# Design review: a minibinder for auxin-binding protein 1

The binder covers a surface of auxin-binding protein 1 (ABP) from Actinomycetes where the two ends of the target sequence lie close together. Near the N terminus, a strand offers backbone groups for hydrogen bonding. Near the C terminus, a loop rich in proline and valine presents a largely nonpolar patch that includes a tryptophan.

The target sequence, which may be one domain of the protein: MRITRPAEQRVSTTPNAVMTTLASPTLSATADLSVWRVAMAAGQQGPRHLFDVEQVWVVLAGEPTVAGDGTEGRLAPGDAVTFPAGAQRRIAAGAGDVEFLVCGTGRGRAVPIADEGTPGEPVVPPWVA

The starting binder: MLKEILKTKKGRKLYRIQRNLIRNYVDTVIEDLDDAEEEVEKFLKVWFPGKEEKKVWKVVIKEVLKEKRKERRRKRR

Computed backbone of the complex, before any changes:
Amino acid sequence: MRITRPAEQRVSTTPNAVMTTLASPTLSATADLSVWRVAMAAGQQGPRHLFDVEQVWVVLAGEPTVAGDGTEGRLAPGDAVTFPAGAQRRIAAGAGDVEFLVCGTGRGRAVPIADEGTPGEPVVPPWVA
Amino acid sequence: MLKEILKTKKGRKLYRIQRNLIRNYVDTVIEDLDDAEEEVEKFLKVWFPGKEEKKVWKVVIKEVLKEKRKERRRKRR
């Protein structure tokens, strides 16, 4: 059993979100799982991207919009979104602040997607690793 | 160039965010610091694609890698 306290959590900041790693291979020696929070301020929007592994995103606060594969959905606290490996997505906070809890594998790579749909190079985010 | 970046509130915030993210990336993903610059740039392009943002992180990457090489050398001794 390994307990990770808030003071040990890794915080990673991008222009569009703040990620707080709660458990991961490099943070808490998990074998397979990474768990992090994503905070987005009102009006923030992330890039269009995919991950090469499955993820689940659970809304903890706010009413974000998730868009992928030609569909779009507005979410509320308690909603969960499952992204299969390779599923494209874009997330927008909307009018208010938003928080998610996210689960995925610690080896997951993010792939940015250009506006015309061309995938970029895979990268491992430090909030996943 | 770093002095110019740090003259404005926007530049200081950008520097702080990029430095935080670069240090985290190096600590979690980079095994070999000798070839790290290109890998770190690849990651940063996803989150900081703008021309002015790129100018800043090109400087910050070099600063962080220099610090990390010193840190890892001390730990090995």

Every structure and binding outcome discussed here is a computational prediction, with no measurement behind it.

In the starting model, the binder's second helix follows the target strand. Binder Asn20 hydrogen bonds to the backbone of target Val11 and Thr13, and binder Asn24 to target Ser12 and the Val11 backbone. Binder Ile17, Leu21, Thr28 and Val29 add packing. From the third helix, Phe43, Val46 and Trp47 rest on mostly nonpolar target residues, and Lys42 forms a salt bridge with target Glu121. Just beyond that helix, binder Phe48 meets target Pro15.

Each round applies script-chosen edits to the template, meaning the best binder so far, and is judged against it.

## Round 1: leucine 21 to phenylalanine, threonine 28 to valine, tryptophan 47 to phenylalanine

These edits are expected to hurt badly. In the template, binder Leu21 contacts target Ser12, binder Thr28 meets target Arg10 and Thr26, and binder Trp47 lies against target Thr14, Pro47 and Trp127. The variant cannot be placed reliably on the target, so the loss cannot be traced to any one contact.

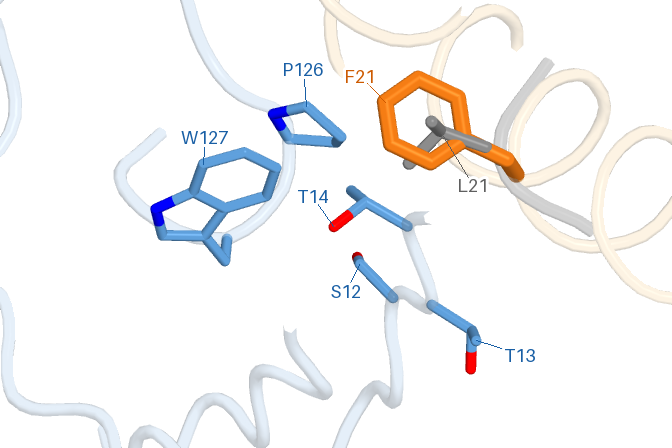
Leucine 21 to phenylalanine, with the old side chain in gray, the new one in orange, and target residues including Ser12, Pro126 and Trp127 in blue. The close-ups each come from a single predicted structure, whose polar contacts are dashed; a bond that most other predictions lack is treated as absent in the text.

## Round 2: tyrosine 25 to alanine, valine 26 to isoleucine, phenylalanine 43 to leucine

The combination is predicted to be beneficial, and all three edits enter the template. Binder Leu43 keeps target Val123 and Pro126 but gives up the phenylalanine's contacts with Pro125 and Trp127. Binder position 25 only grazes the target before and after, and position 26 makes no lasting contact.

Meanwhile, binder Leu21 shifts from target Ser12 to Pro126 and Trp127, more natural partners for a hydrocarbon side chain, and binder Ile17 gains target Pro15. Removing two aromatic rings may let the helices settle differently.

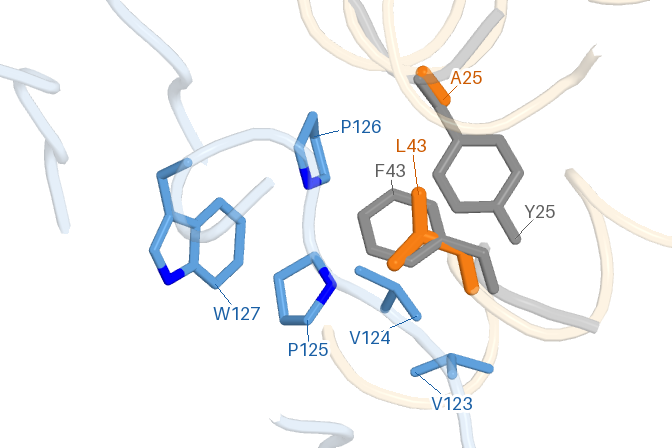
Phenylalanine 43 to leucine and tyrosine 25 to alanine, beside target Val123 through Trp127.

## Round 3: asparagine 20 to glycine, alanine 25 to phenylalanine, tryptophan 47 to phenylalanine

This set is predicted to be deleterious. Binder Gly20 loses the hydrogen bonds to the target strand, and binder Phe47 no longer reaches target Pro47. New packing by binder Phe25 on target Val123 and Pro126 apparently fails to compensate. Glycine may also make the helix less stable.

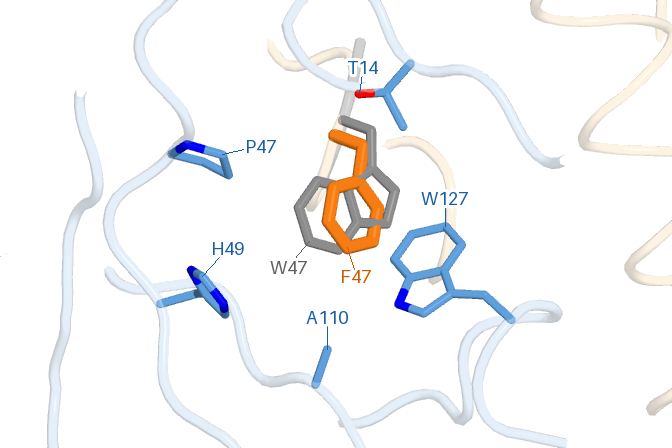
Tryptophan 47 to phenylalanine, among target Thr14, Pro47, His49 and Trp127.

## Round 4: threonine 28 to valine, tryptophan 47 to phenylalanine, isoleucine 61 to alanine

Here the prediction is strongly deleterious. Binder Val28 retains target Arg10 and Thr26 and adds Ala129, while binder Phe47 again loses target Pro47. Binder position 61, in the fourth helix, has no stable target contact with either side chain, so any effect there is probably on the binder's own fold.

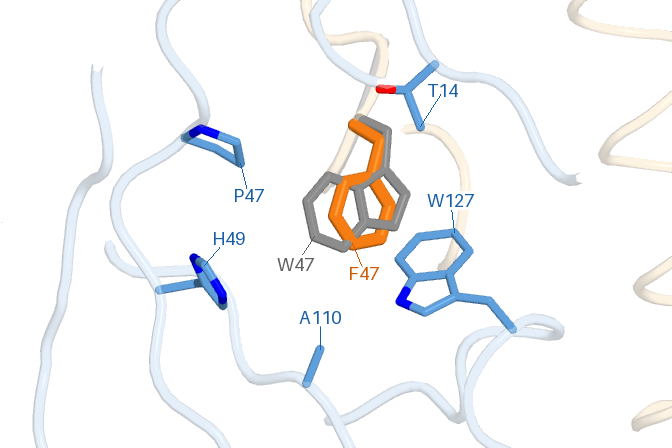
Tryptophan 47 to phenylalanine, with target Thr14, Pro47 and Trp127.

## Round 5: isoleucine 17 to threonine, leucine 21 to proline, tryptophan 47 to glutamine

Together these are expected to hurt severely, and no dependable bound arrangement emerges. The three original side chains cover target Pro15, Pro47, Pro126 and Trp127, among others. Polar replacements plausibly suit that surface poorly, and proline within a helix removes a backbone hydrogen bond.

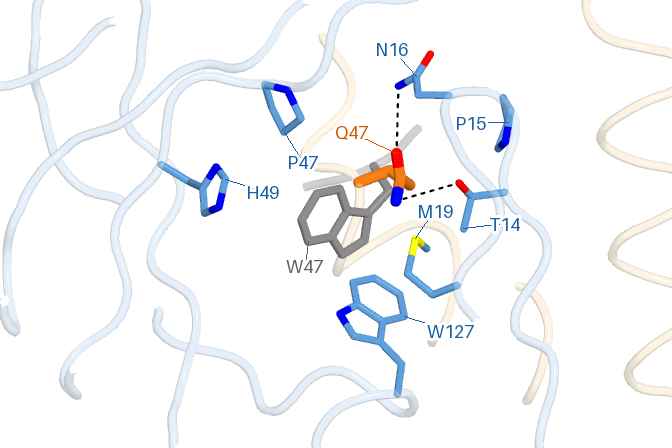
Tryptophan 47 to glutamine, near target Thr14, Pro47, His49 and Trp127.

## Round 6: asparagine 24 to histidine, phenylalanine 48 to leucine

The pair is predicted to be highly deleterious. In the template, binder Asn24 bonds to the strand while fitting against target Arg10 and Pro126, and binder Phe48 covers target Pro15. Histidine may be too bulky for its site, but the variant's placement is too uncertain to show this.

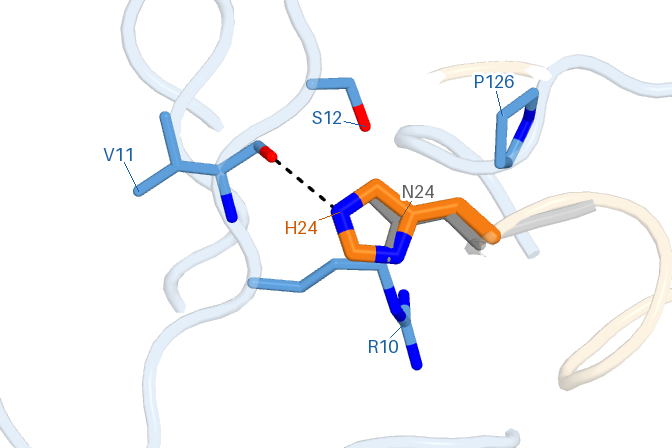
Asparagine 24 to histidine, with target Arg10, Val11, Ser12 and Pro126.

## Round 7: leucine 21 to methionine, phenylalanine 48 to arginine

These two edits are expected to hurt. Binder Met21 keeps the leucine's partners and adds target Ser12. Binder Arg48 leaves target Pro15 for Ala114 and a salt bridge with Asp115. Charged groups pay a price for shedding water, so the new pairing may be worth less than an aromatic ring against proline.

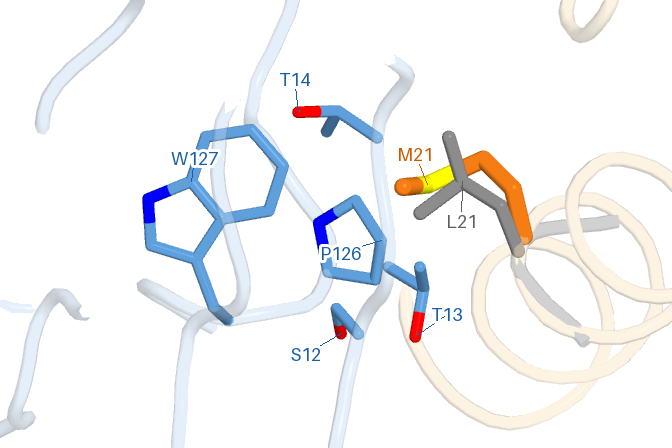
Leucine 21 to methionine, beside target Ser12, Pro126 and Trp127.

## Round 8: phenylalanine 48 to valine, glutamate 53 to threonine

The predicted effect is deleterious. Binder Val48 still contacts target Pro15, while binder Thr53 loses the glutamate's glancing touch on it. Binder Leu21 slips from target Pro126 and Trp127 to Ser12 and Thr13, suggesting that edits at this edge can alter packing elsewhere.

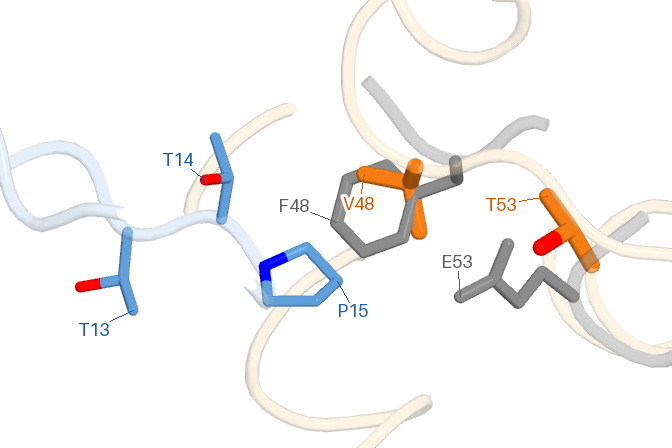
Phenylalanine 48 to valine and glutamate 53 to threonine, near target Thr13, Thr14 and Pro15.

## Round 9: leucine 21 to tryptophan, tryptophan 47 to valine

This exchange is expected to hurt greatly. Binder Trp21 only brushes target Thr13 and Pro126, where leucine packs against Pro126 and Trp127. Binder Val47 gains a backbone hydrogen bond to target Asn16 but loses target Pro47, and binder Leu43 comes off target Pro126. Bulk added at one site does not seem to replace bulk removed at the other.

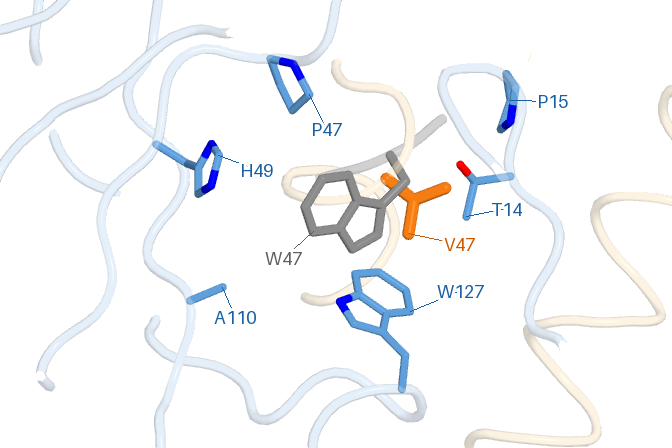
Tryptophan 47 to valine, among target Thr14, Pro47, His49 and Trp127.

## Round 10: isoleucine 17 to tryptophan, phenylalanine 48 to glutamine

The edits are predicted to be deleterious. Binder Trp17 has the same partners as isoleucine, target Thr13 and Pro15. Binder Gln48 abandons Pro15 and merely skims target Ile113 through Asp115. Although binder Trp47 picks up that proline, binder Leu43 loses target Val123. The missing ring at position 48 is one plausible cause.

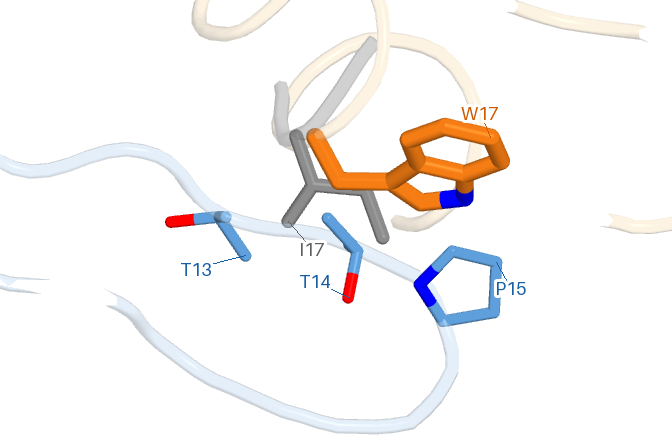
Isoleucine 17 to tryptophan, with target Thr13, Thr14 and Pro15.

## Round 11: isoleucine 17 to valine, alanine 25 to valine, threonine 28 to aspartate

A large deleterious effect is predicted. Binder Val17 loses target Pro15, and binder Val25 sits more firmly on target Pro126. Binder Asp28 forms a salt bridge with target Arg10 but drops target Thr26. Aspartate and valine both favor helices less than alanine does, which may matter, but the contacts alone do not explain so large a loss.

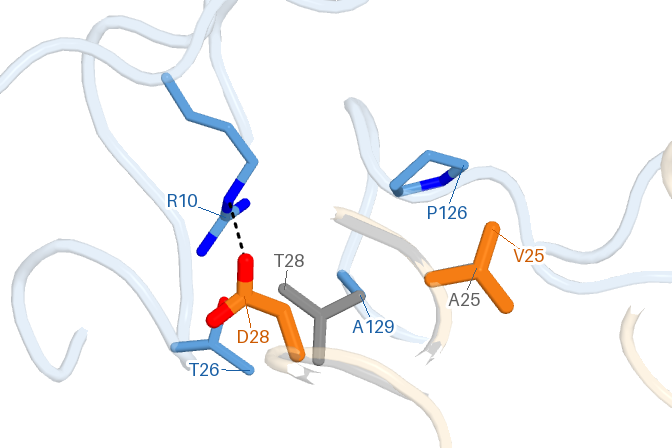
Threonine 28 to aspartate and alanine 25 to valine, near target Arg10, Thr26, Pro126 and Ala129.

## Round 12: asparagine 20 to serine, valine 29 to threonine, phenylalanine 48 to lysine

This trio is expected to hurt substantially, and the model finds no convincing complex. Serine is probably too short to reproduce the bonds from binder Asn20 to the strand. The other edits put polar groups where the template has nonpolar contacts with target Val124 and Pro15.

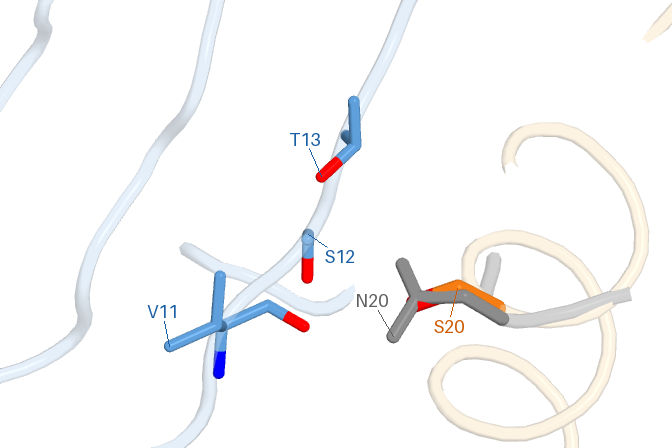
Asparagine 20 to serine, with the variant laid onto the template's pose beside target Val11, Ser12 and Thr13.

## Round 13: isoleucine 17 to asparagine, asparagine 24 to serine

In combination, these are predicted to be deleterious. Binder Asn17 loses target Pro15, and binder Ser24 keeps only target Pro126, without the hydrogen bonds to Val11 and Ser12. Binder Asn20 also loses its bond to target Thr13, and binder Leu21 its contact with target Trp127. The second helix appears less well seated, though neither edit is isolated.

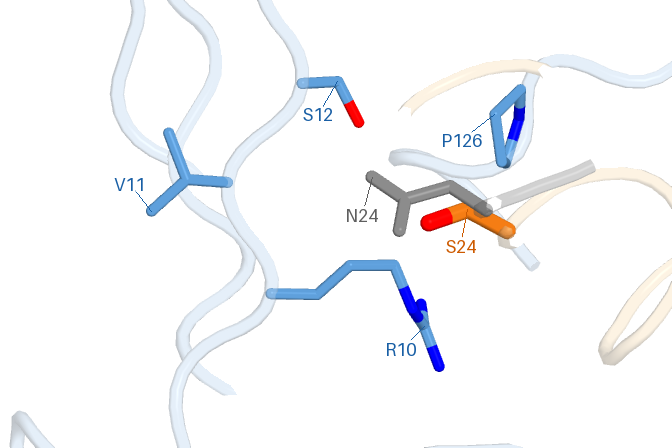
Asparagine 24 to serine, with target Arg10, Val11, Ser12 and Pro126.

## Round 14: leucine 21 to aspartate, valine 29 to serine, phenylalanine 48 to tyrosine

These changes are expected to hurt a great deal. Binder Asp21 leaves target Pro126 and Trp127 for Ser12, while binder Ser29 stays on target Val124. Binder Asp21 and Tyr48 both bond to the backbone of target Thr13, but binder Asn20 and Asn24 each lose a bond to the strand. A charge beside the nonpolar patch is a likely liability.

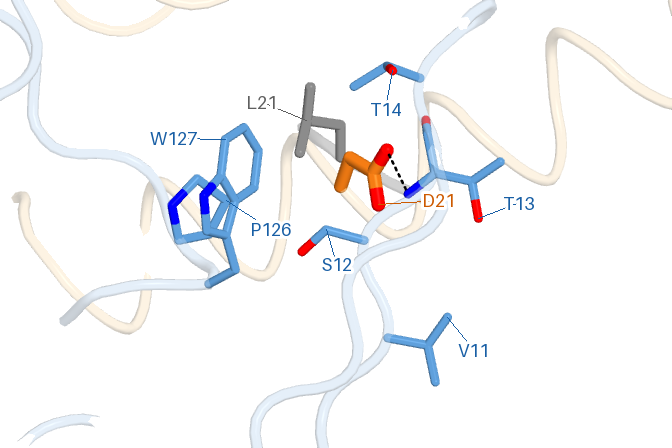
Leucine 21 to aspartate, beside target Ser12, Thr13, Pro126 and Trp127.

## Round 15: asparagine 20 to serine, threonine 28 to methionine, phenylalanine 48 to glutamine

The set is predicted to be severely deleterious. It replaces side chains that bond to the target strand, contact target Arg10 and Thr26, and cover target Pro15. With no trustworthy placement for the variant, its new contacts are unknown.

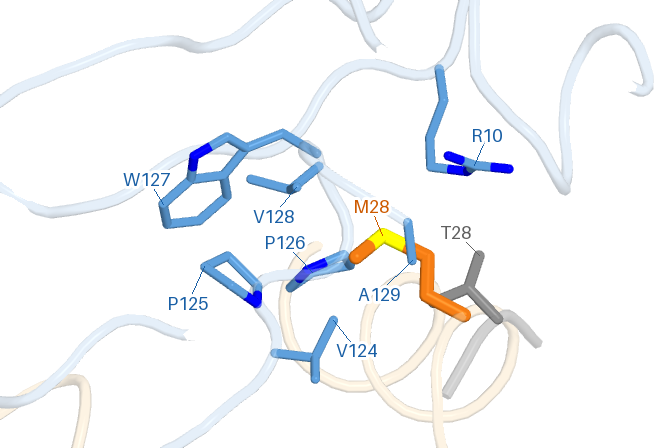
Threonine 28 to methionine, with the variant laid onto the template's pose near target Arg10 and Val124 through Ala129.

## Round 16: isoleucine 17 to valine, asparagine 24 to aspartate, valine 29 to aspartate

These edits are predicted to be neutral and are not carried forward. Binder Val17 loses target Pro15, binder Asp29 stays on target Val124, and binder Asp24 keeps target Arg10 but none of the asparagine's hydrogen bonds. The losses resemble those of round 13, so the contacts do not explain the different outcome. The bonds from position 24 appear dispensable in this combination.

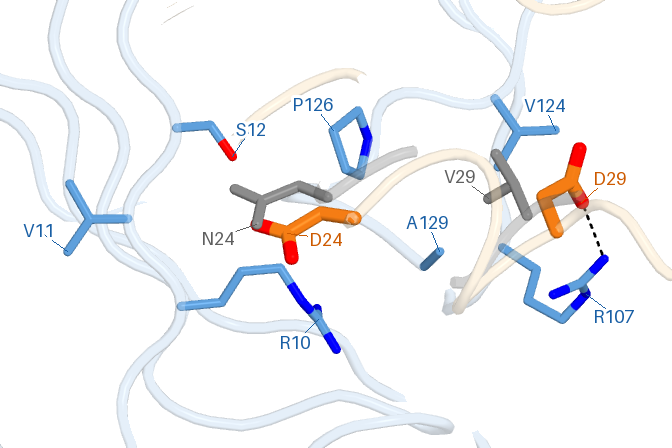
Asparagine 24 to aspartate and valine 29 to aspartate, near target Arg10, Ser12, Arg107 and Val124.

## Round 17: leucine 21 to phenylalanine, glutamate 41 to alanine, lysine 55 to glutamate

This group is expected to make little difference, and the template stands. Binder Phe21 keeps target Pro126 and Trp127 and adds Thr14, while binder Asn20 loses target Thr13 and binder Leu43 loses target Pro126. Binder positions 41 and 55 make no persistent target contact. Phenylalanine seems tolerable here, which casts suspicion on the other edits of round 1, although that template differs.

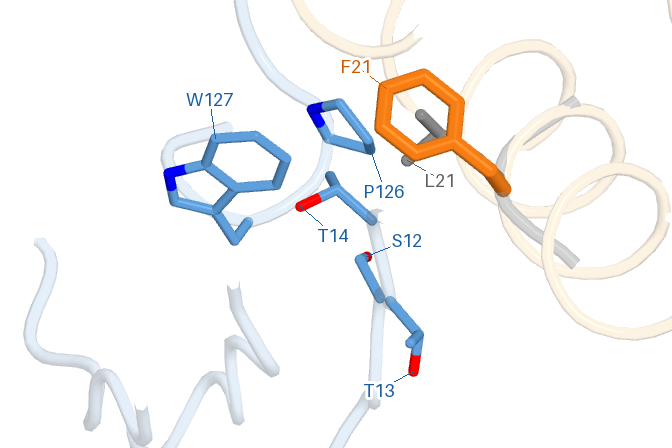
Leucine 21 to phenylalanine, with target Thr14, Pro126 and Trp127.

## Round 18: glutamine 18 to alanine, threonine 28 to alanine

The two alanines are expected to help, and both join the template. Binder Ala28 trades target Arg10 and Thr26 for Pro126, while binder position 18 remains without a stable partner. Binder Leu43, Val46 and Trp47 gain target Pro125, Pro47 and His49, respectively, though binder Leu21 loses target Trp127 and Leu43 loses target Val123. A smaller residue at 28 may allow a better fit, and either alanine may stabilize the helix.

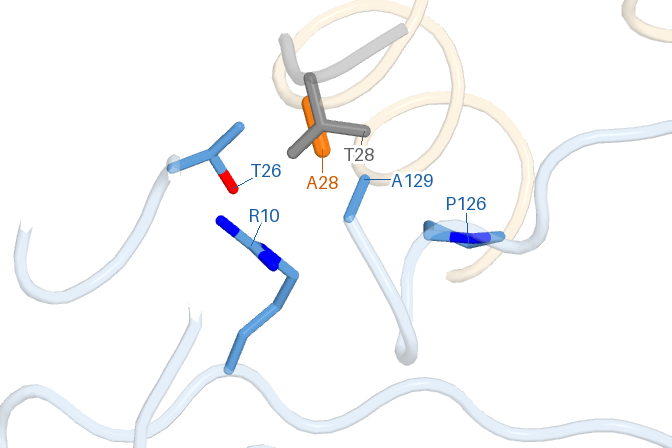
Threonine 28 to alanine, among target Arg10, Thr26, Pro126 and Ala129.

## Round 19: asparagine 20 to serine, leucine 21 to phenylalanine, tryptophan 47 to phenylalanine

Against the updated template, these are predicted to be deleterious. Binder Ser20 loses the strand hydrogen bonds and only grazes target Val11. Binder Phe47 exchanges target Pro47 and His49 for Thr14 and Pro125. Binder Phe21 adds target Thr14 and Trp127, but binder Ala28 and Leu43 both lose target Pro126, so the extra aromatic packing seems a poor trade.

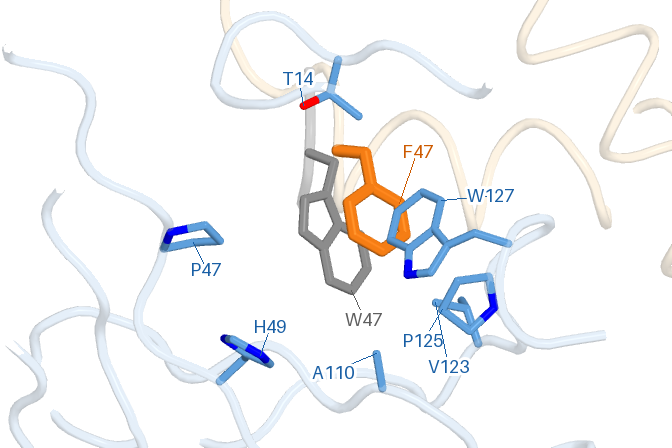
Tryptophan 47 to phenylalanine, with target Thr14, Pro47, His49, Pro125 and Trp127.

## The final design

The best design overall is the template from round 18: MLKEILKTKKGRKLYRIARNLIRNAIDAVIEDLDDAEEEVEKLLKVWFPGKEEKKVWKVVIKEVLKEKRKERRRKRR

It carries glutamine 18 to alanine, tyrosine 25 to alanine, valine 26 to isoleucine, threonine 28 to alanine and phenylalanine 43 to leucine. Together these are predicted to be highly beneficial relative to the start, and the interface is modelled with confidence.

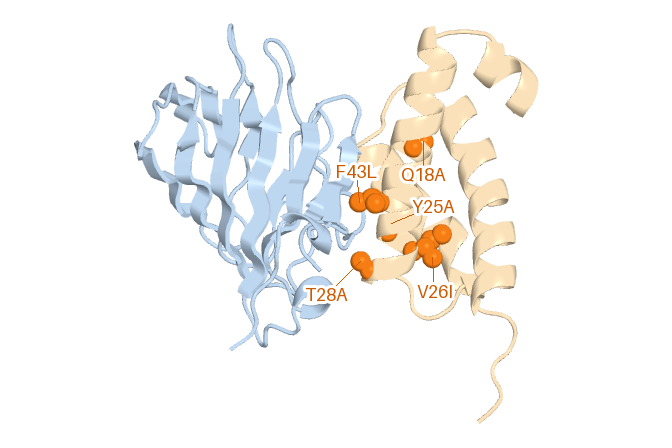
The whole final complex, with the target in pale blue, the binder in pale orange, and side chains that differ from the start as orange spheres.

## What this target wants from a binder

The predictions favor hydrogen bonds to the target strand, flanked by nonpolar packing. They favor binder Asn20 for reaching the backbone of target Val11 and Thr13, binder Trp47 for spanning target Pro47, His49 and Trp127, and binder Phe48 for covering target Pro15. Every variant that replaces one of these fares worse, though always alongside other edits. Binder Asn24 also bonds to the strand, but aspartate is tolerated in one combination.

Around these, the models favor medium-sized hydrophobic side chains at binder positions 17, 21 and 43, with room for phenylalanine at 21, and alanines at 25 and 28 near target Pro126. Binder Val29, Val46 and Lys42, with its salt bridge to target Glu121, complete the interface, although the last two are never varied.

The predictions argue against sets that shorten binder residues 20 or 47, put proline, aspartate or tryptophan at 21, or put valine, aspartate or methionine at 28. They also favor keeping existing nonpolar packing over trading it for a new salt bridge or hydrogen bond.